The starting design is a 70-residue helical minibinder set against the tRNA (adenine22-N1)-methyltransferase of Negativicoccus succinicivorans. All structures and binding outcomes here come from computation, not measurement.

Target sequence: MPDGAAPSVTLSPRLQTVADAVPVCDTVADIGSDHGYVSLYLLEKKRARHVIVSDLRKGPLATARQNFCRTQCSAQADFRLGSGLEILQADEADGIILAGMGGPLMRELLQARPEVYQKLAFIILQPMTGQALLRRSLRELGLKIDREWLCEEGKHLYEIIRVVPGTQNLPEELAAVGPYLWESRAPMLARHLQRLIQRAQAHRNGLLHAKERSAARQVELYSLEKHIAQWKEMLQQCESER

Starting binder: DEDAQLALYDPFDRAWVATLKEQGREIWRRRGLSDAEFDEAYRRVASSSGGLDKRAQFDDPEDFADALLR

Folding the sequences together gives this model.
């Protein structure tokens, strides 16, 4: 008989979305876990049978270990001190979680261990920055976007991306937006588009008022104007479909 | 410096962080705080682990300026 007992840990909206993105699996590794709460939740909800909890820093990892010791799930957890995917062997985990870090760092961590990440069935990404750069690099990594989420938490809007082995074409105007978020008309998509437009407009205005007049500045302005126009059209389409 | 390190990241995020810094300083001036006070608070965040992420996640310069006071 399946047991869906309620978990003892309460996750923030961001971490709950990360946890909900993890498919039922045997083993998942939480890389740079900090507190270990996502992994603990996954064990308590029986979404995973085993977890690997890792962090580069001794303090956060010790805190994660302490959090597990207060539960009956500690025997199902393996705690590893180390950087990125260096703590994993190939075929050891079904998937990994990279959350609360920048997109460029995520790309670097994956690139450093292709023999590990290429064997994973899924990767959960929650990039704090560099989302467009991260999405653009997926094809080169042999990864495709399976699903995306937007999550509000206070004044912040977070993006969660699940990727799986494969390839896909990514239209340039969707790199910052998220192709699944756009295709599915995800909740909060209008707010997401509005913030992208607002940030690009603020950046453009800053460039227009600066004293520098380089060719690089002009290319950047052209790119910004193109993106603003595209995203405004997308926003208008979302609003007309309501 | 921290802004030179930012040149190694996504131009969009780098430019947005620069915008937050410029507008954040102006907001502090309007509140009667000195540039020196702003620069110290900004440097503390910018030099910390994950400093880019801590800055770039803000959508509103007012919220960013408020966060630096903490």
């Amino acid at each position: 008989m399946p047991d869906g007992a309620a978990p003892s840990v309460t996750l923030s909206p961001r971490l709950q979305t990360v946890a909900d993105a993890v498919p039922v699996c045997d083993t998942v590794a939480d890389i740079g876990s900090d507190h270990g709460y996502v992994s603990l939740y996954l064990l308590e909800k029986k979404r995973a049978r085993h977890v690997i909890v890792s962090d580069l820093r001794k303090g956060p990892l010790a805190t994660a270990r302490q959090n597990f010791c207060r539960t009956q799930c500690s025997a199902q957890a393996d705690f590893r001190l180390g950087s990125g995917l260096e703590i994993l062997q190939a075929d050891e985990a079904d998937g990994i979680i990279l959350a609360g870090m920048g997109g460029p760092l995520m790309r670097e961590l994956l690139q450093a261990r292709p023999e590990v990440y290429q064997k994973l069935a899924f990767i959960i990404l929650q990039p704090m920055t560099g989302q467009a750069l991260l999405r653009r690099s997926l094809r080169e990594l042999g990864l495709k976007i399976d699903r995306e989420w937007l999550c509000e938490e206070g004044k912040h809007l977070y993006e969660i991306i699940r990727v799986v082995p494969g390839t896909q074409n990514l239209p340039e105007e969707l790199a910052a937006v998220g192709p699944y978020l756009w295709e599915s008309r995800a909740p909060m998509l209008a707010r997401h588009l509005q913030r992208l437009i607002q940030r690009a407009q603020a950046h453009r205005n800053g460039l227009l008022h600066a004293k520098e007049r380089s060719a690089a500045r002009q290319v950047e302005l052209y790119s910004l104007e193109k993106h603003i126009a595209q995203w405004k059209e997308m926003l208008q389409q979302c609003e007309s479909e309501r | 410096d921290e802004d030179a390190q930012l040149a190694l990241y996504d131009p969009f995020d780098r430019a947005w962080v620069a915008t937050l810094k410029e507008q954040g300083r102006e907001i502090w001036r309007r509140r009667g705080l000195s540039d020196a006070e702003f620069d110290e608070a900004y440097r503390r965040v910018a030099s910390s682990s994950g400093g880019l992420d801590k800055r770039a996640q803000f959508d509103d310069p007012e919220d960013f300026a408020d966060a630096l006071l903490r």

The binder's second helix lays F12, A15, W16 and T19 along a target helix spanning R199 to H203. Binder Y9 rests on target P104, and D10 pairs with target R136. Farther along the binder, D53 meets the target's M128 and T129 loop, Q57 and F58 lie against target H156, and D59 and D63 form salt bridges with target R195, R199 and K155. Each mutant is made from the working design, the best so far, and compared with it.

## F12L and A56Y

Problem: Binder F12 rests on target R199 and A200, and the backbone of A56 hydrogen-bonds to R199. Is the F12L/A56Y mutant predicted to bind worse?

Solution: No, far better, and it becomes the working design. L12 keeps A200 and reaches target H203 and W231, while Y56 lies on T129. Binder Y9 gains a hydrogen bond to T129, though D13 and Q57 each lose one. Leucine may fit between the target's helices better than a rigid ring, but neither mutation is tested alone.

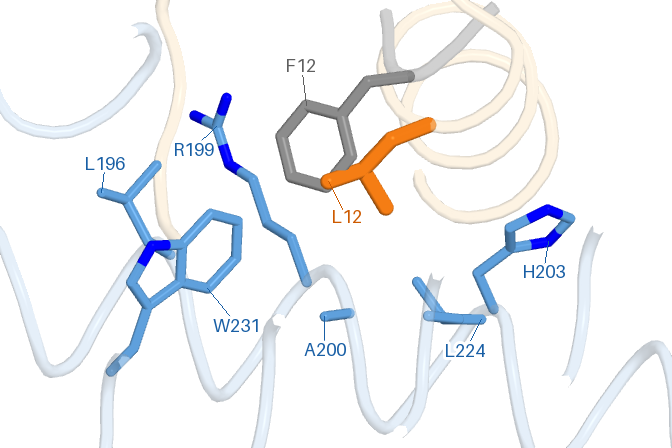
F12L beside target R199, A200, H203 and W231, with the old side chain gray, the new one orange and target residues blue. Dashes in these pictures mark polar contacts in a single prediction; the discussion ignores those that don't recur across predictions.

## D13L, E40R and Y56A

Problem: Binder D13 grazes target G130, E40 has no steady contact, and Y56 lies on T129. What outcome is expected from D13L, E40R and Y56A?

Solution: Binding is likely improved, and all three are carried forward. The pose shifts: L13 brushes target T129 and R199, A56 regains its backbone bond to R199, and R40 makes no lasting contact. Binder L6 now meets T129, and D10 trades R136 for the G130 backbone. Removing a charge at 13 may help, though the credit cannot be divided.

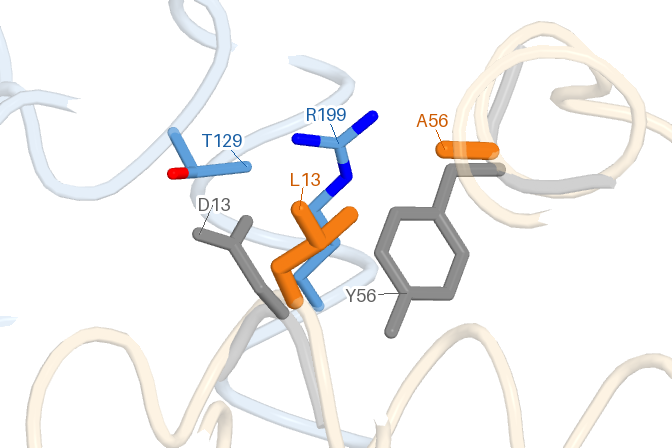
Y56A and D13L near target T129 and R199, with the old binder overlaid on the new pose.

## D10K and D63F

Problem: Binder D10 hydrogen-bonds to the backbone of target G130, and D63 pairs with K155. Do D10K and D63F damage predicted binding?

Solution: They do, severely, and the mutant has no reliable placement. Lysine cannot accept a hydrogen bond as aspartate does, and phenylalanine cannot form a salt bridge, so either loss could be responsible.

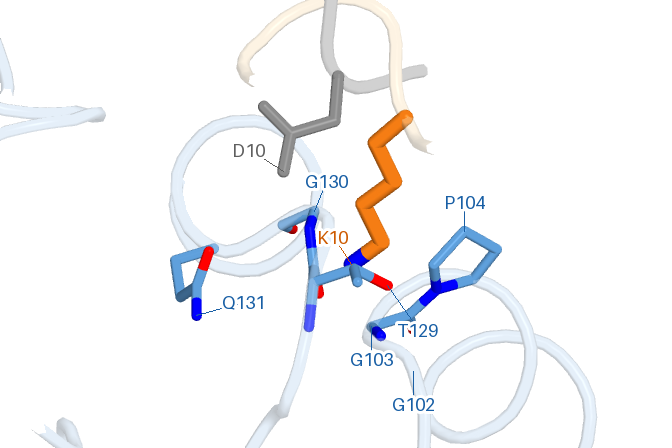
D10K near target T129, G130 and Q131, overlaid on the earlier pose.

## L6M, A56S and F58H

Problem: Binder L6 touches target T129, the A56 backbone bonds to R199, and F58 leans on K155. Which is predicted to bind more strongly, the L6M/A56S/F58H mutant or the working design?

Solution: The working design, by a wide margin. The mutant's position on the target is uncertain, so contacts offer no explanation. Added polarity at 56 and 58 might disturb the binder's local packing.

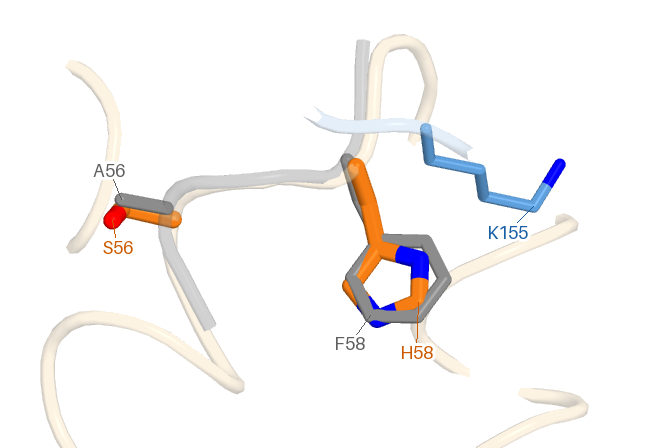
A56S and F58H near target K155, overlaid on the earlier pose.

## L6K and L13V

Problem: Binder L6 sits against target T129, and L13 lightly touches T129 and R199. What is the computed verdict on L6K with L13V?

Solution: Strongly detrimental, with no dependable pose. Lysine puts a charge where leucine supplied nonpolar contact, and valine is shorter and less suited to a helix. Either could matter.

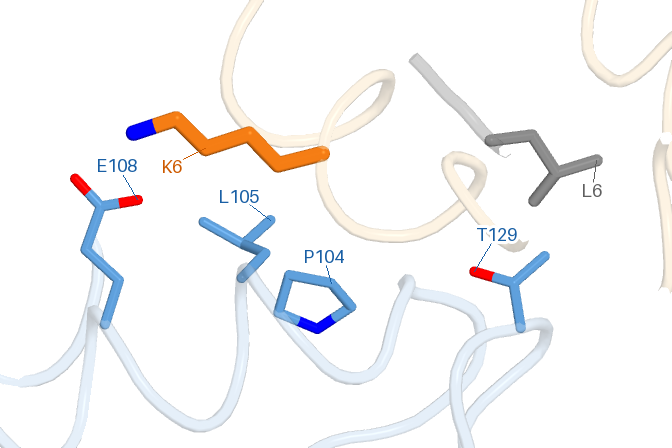
L6K near target P104, L105, E108 and T129, overlaid on the earlier pose.

## L12W, D53T and Q57E

Problem: Binder L12 nestles among target R199, A200, H203 and W231. D53 touches M128 and bonds to H156, and Q57 contacts K155 and H156. Is the L12W/D53T/Q57E mutant expected to bind worse?

Solution: Yes, far worse, and no convincing complex emerges. Tryptophan may be too bulky for the pocket, although the two changes beside H156 could also be to blame.

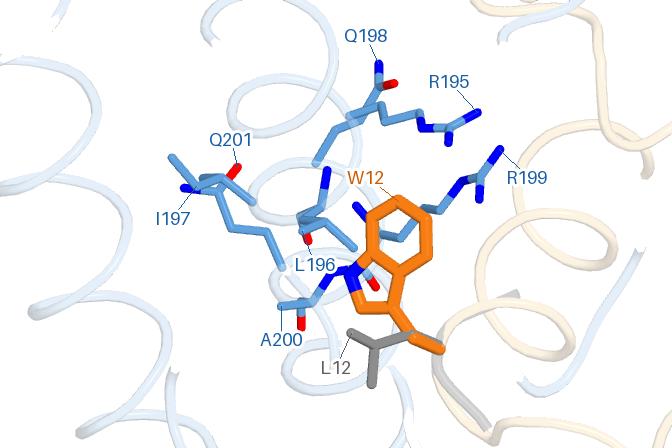
L12W against target L196, R199 and A200, overlaid on the earlier pose.

## L12E and Q57S

Problem: Binder L12 occupies the pocket by target A200 and W231, while Q57 lies against K155 and H156. What does the prediction report for L12E with Q57S?

Solution: Binding is likely much impaired, and the placement is unresolved. Burying a carboxylate among nonpolar groups is probably costly, and serine may be too short to replace glutamine.

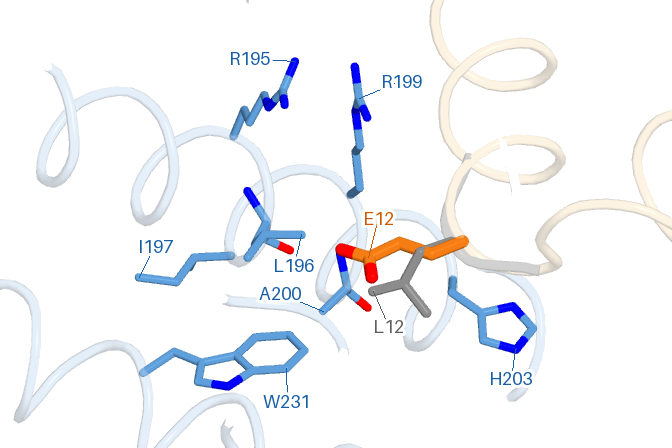
L12E near target R199, A200, H203 and W231, overlaid on the earlier pose.

## L12M and D53E

Problem: Binder L12 contacts target R199, A200, H203 and W231, and D53 touches M128 and hydrogen-bonds to H156. Do L12M and D53E harm modelled binding?

Solution: They don't; it improves, and this becomes the working design. M12 keeps leucine's partners and adds target L224, while E53 retains only M128. Binder Y9 bonds to T129 again, L13 settles on R199 and L52 meets T129, although A56 loses its bond to R199 and Q57 and F58 leave K155. Methionine's long, flexible chain plausibly fills the pocket more deeply, but E53 may contribute too.

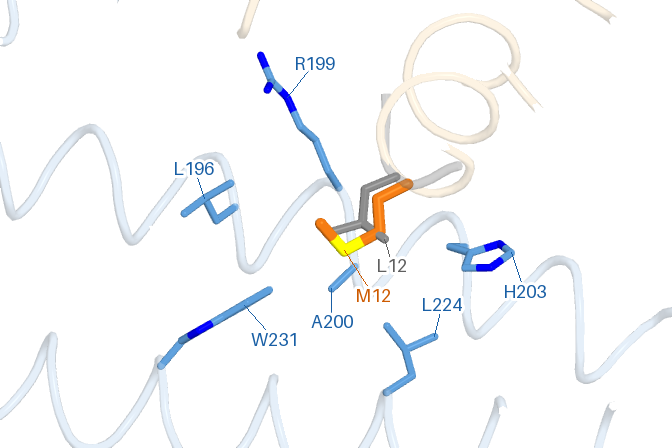
L12M among target R199, A200, H203, L224 and W231.

## D10E and A15L

Problem: Binder D10 bonds to the target's G130 backbone, and A15 sits against A202 and H203. How does the D10E/A15L mutant rank against the working design?

Solution: The working design is predicted to bind far more strongly, and the mutant cannot be placed with confidence. Both side chains grow, which may misalign the hydrogen bond at 10 or crowd the helix contact at 15.

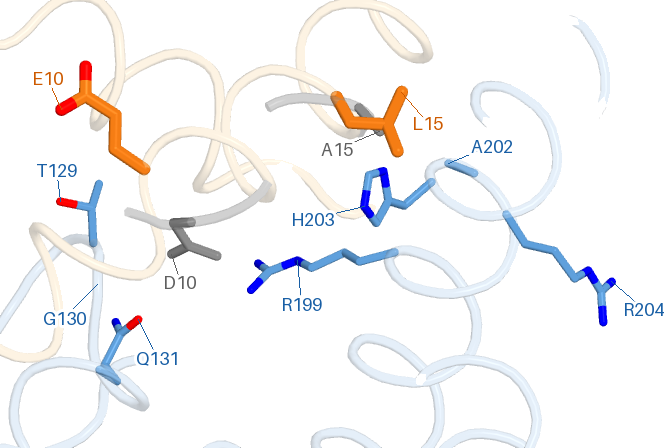
D10E and A15L near target G130, A202 and H203, overlaid on the earlier pose.

## Y9L, Q57F and D59A

Problem: Binder Y9 covers target P104 and G130 and bonds to T129. Q57 bonds to H156 and Y158, and D59 pairs with R191 and R199. What is the predicted verdict on Y9L, Q57F and D59A?

Solution: Highly detrimental, leaving no trustworthy pose. Each mutation removes a polar group that bonded to the target, so the losses may add up.

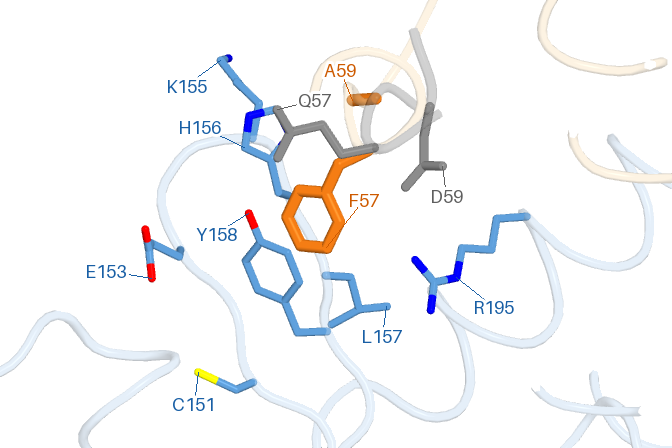
D59A and Q57F near target H156, Y158 and R195, overlaid on the earlier pose.

## E53N, F58Y and D59E

Problem: Binder E53 touches target M128, F58 rests on H156, and D59 bridges R191 and R199. Is the E53N/F58Y/D59E mutant predicted to bind worse?

Solution: Yes, worse. N53 still touches M128, but Y58 has no steady partner, E59 keeps the R191 salt bridge without the one to R199, and Q57 loses its bond to Y158. Aspartate's shorter reach may suit this arginine cluster better, even at equal charge.

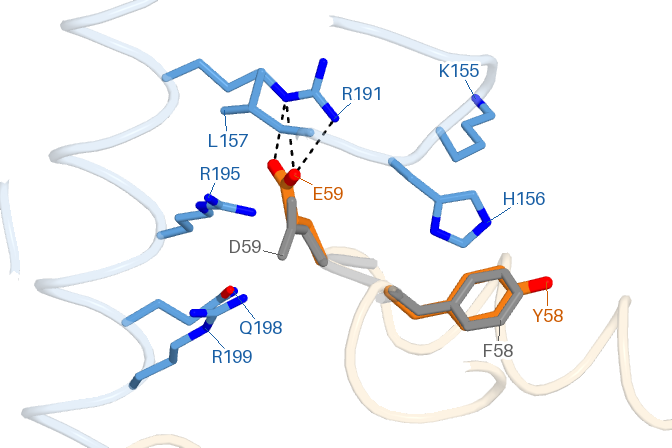
D59E and F58Y near target H156, R191, R195 and R199.

## P11L and D59E

Problem: Binder P11 lies against target H203, and D59 pairs with R191 and R199. What outcome is expected from P11L with D59E?

Solution: Binding is likely greatly impaired, with no settled pose. The previous mutant carries E59 and still docks, which casts suspicion on P11L without isolating it. Proline may help shape the start of the binder's second helix.

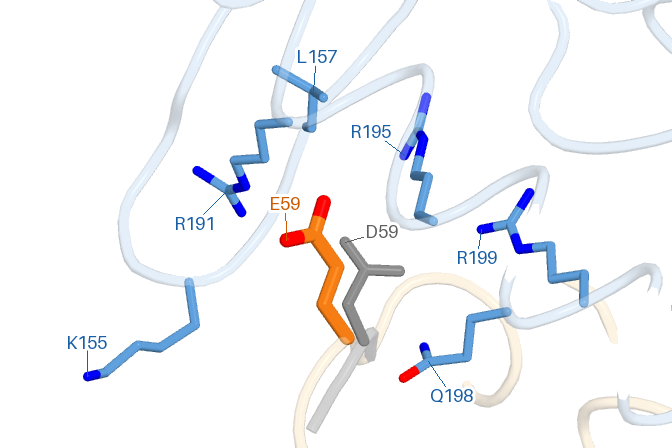
D59E near target R191, R195 and R199, overlaid on the earlier pose.

## L13E, G50D and L52I

Problem: Binder L13 contacts target T129 and R199, G50 has no steady partner, and L52 touches T129. Do L13E, G50D and L52I damage predicted binding?

Solution: They do; it suffers. E13 bonds to the target's G130 backbone, while binder D10 leaves G130 for R136. I52 only skims T129, L6 loses it, and D50 finds no partner. The new acid may displace D10 while giving up leucine's nonpolar contact.

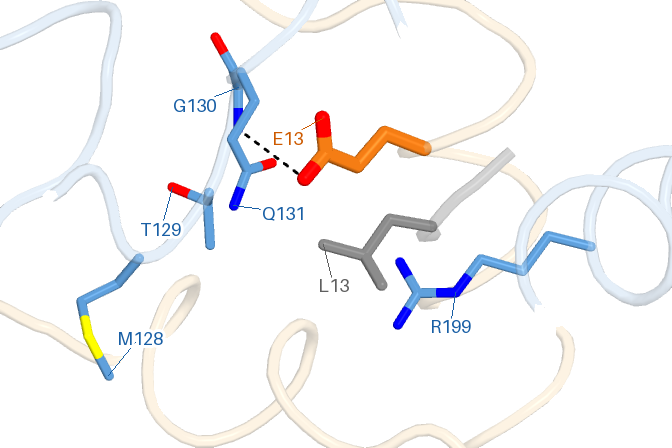
L13E near target T129, G130 and R199.

## M12Q and E53K

Problem: Binder M12 reaches target L224 and W231, and E53 lies on M128. Which is modelled to bind more strongly, the M12Q/E53K mutant or the working design?

Solution: The working design, by far; the mutant lacks a credible placement. Glutamine is about methionine's size but polar, so it may suit the pocket poorly. The charge reversal at 53 is another possible cause.

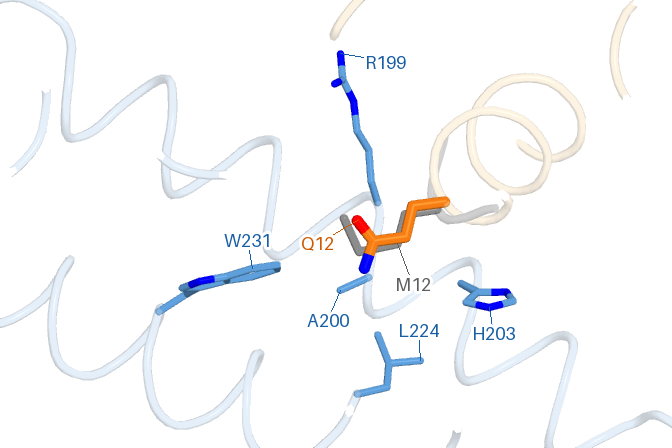
M12Q among target A200, H203, L224 and W231, overlaid on the earlier pose.

## M12G, L13D and E53A

Problem: Binder M12 fills the pocket by target W231, L13 touches T129 and R199, and E53 meets M128. What is the computed verdict on M12G, L13D and E53A?

Solution: Very detrimental. The pose shifts, with G12 only grazing H203 and D13 only grazing G130, though A53 keeps M128. Binder D10 again leaves G130 for R136. The emptied pocket is a likely cause, and glycine may also loosen the helix.

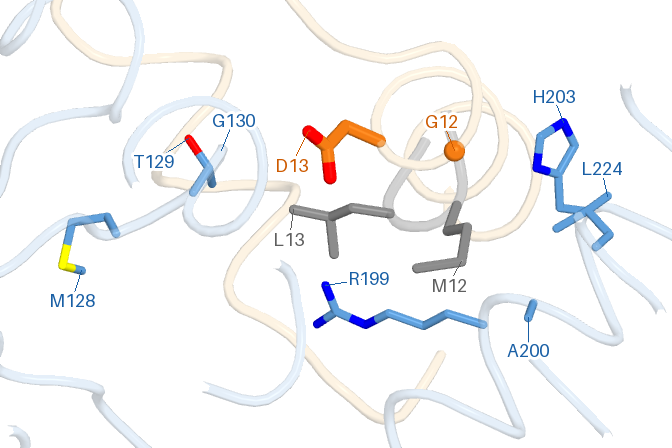
M12G and L13D near target T129, G130, H203 and L224.

## Q57A and F58A

Problem: Binder Q57 hydrogen-bonds to target H156 and Y158, and F58 rests on H156. Is the Q57A/F58A mutant expected to bind worse?

Solution: Yes, much worse. A57 touches K155 and H156 without the hydrogen bonds, and A58 has no lasting contact. Binder Y9 also leaves T129 and G130, and a new salt bridge from D59 to K155 does not compensate. The original pair may steady the wider interface.

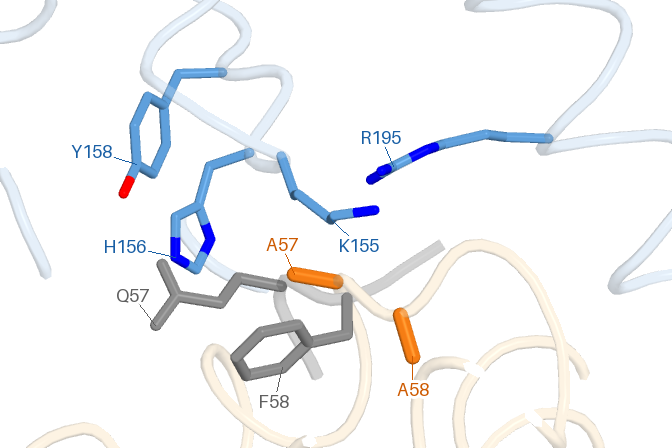
Q57A and F58A beside target K155, H156 and Y158.

## A15F, W16Q and F58H

Problem: Binder A15 faces target A202 and H203, W16 lies on Q198 and R199, and F58 touches H156. What is predicted for A15F, W16Q and F58H?

Solution: Binding is likely far weaker, and the pose is indeterminate. Phenylalanine may crowd the target helix, while glutamine gives up tryptophan's broad surface. F58H is again tested only in company.

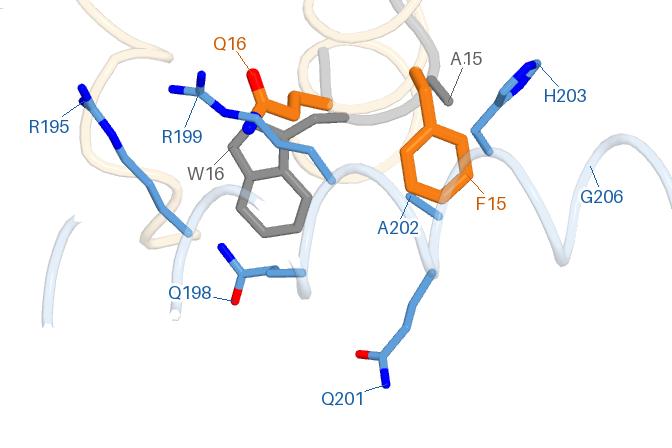
A15F and W16Q along target Q198, R199, A202 and H203, overlaid on the earlier pose.

## M12Y, T19K and E53D

Problem: Binder M12 sits among target A200, L224 and W231, T19 brushes A202, and E53 touches M128. Do M12Y, T19K and E53D hurt modelled binding?

Solution: They do, heavily, and no reliable pose remains. Earlier working designs tolerate D53, so suspicion falls on the bulky ring at 12 or the lysine at 19.

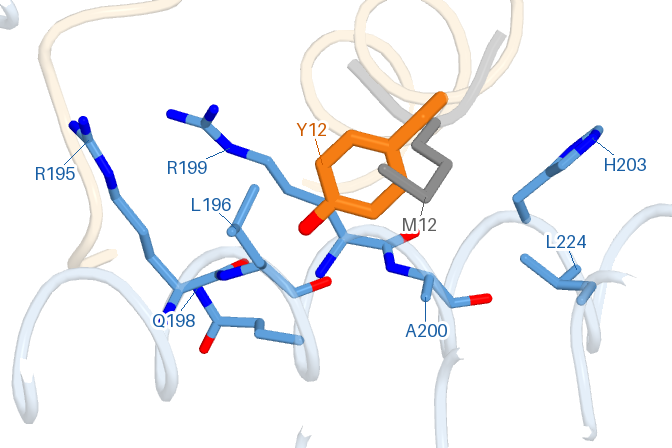
M12Y near target R199, A200, H203 and L224, overlaid on the earlier pose.

## What the target asks of a binder

The best design overall is the L12M/D53E mutant, which differs from the start by F12M, D13L, E40R and D53E. Its interface is modelled with confidence, and it is predicted to bind far better than the starting design.

Final binder: DEDAQLALYDPMLRAWVATLKEQGREIWRRRGLSDAEFDRAYRRVASSSGGLEKRAQFDDPEDFADALLR

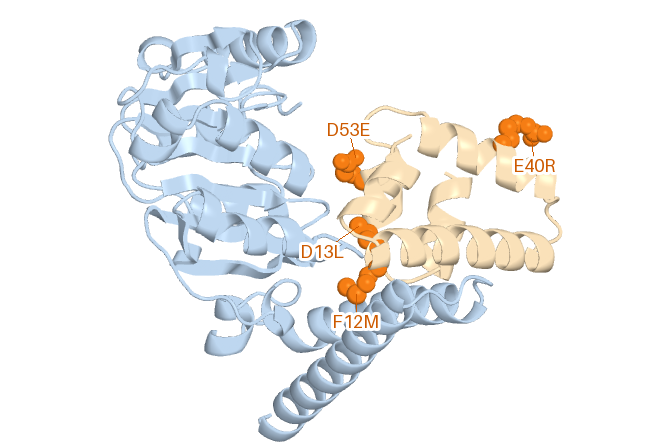
The final complex, with the target pale blue, the binder pale orange and side chains that differ from the start as orange spheres.

Mutations always come in groups here, so single-position preferences are inferences. The predictions favor a flexible nonpolar side chain at binder position 12, with methionine reaching target L224 and W231. Along the same target helix they favor keeping P11, a small A15 and a broad W16. At the target's M128 to G130 loop they favor leucines at binder positions 6, 13 and 52, the hydrogen bonds of Y9 and D10, and glutamate at 53, though aspartate is tolerated. Binder Q57 and F58 hold the target's H156 region, and a short acidic D59 suits target R191 and R199.

The predictions disfavor mutants with polar, charged or large aromatic residues at 12, or with that pocket left empty. They also argue against an acid at 13, bulk at 15, and removing the polar groups at 9, 10, 57 and 59.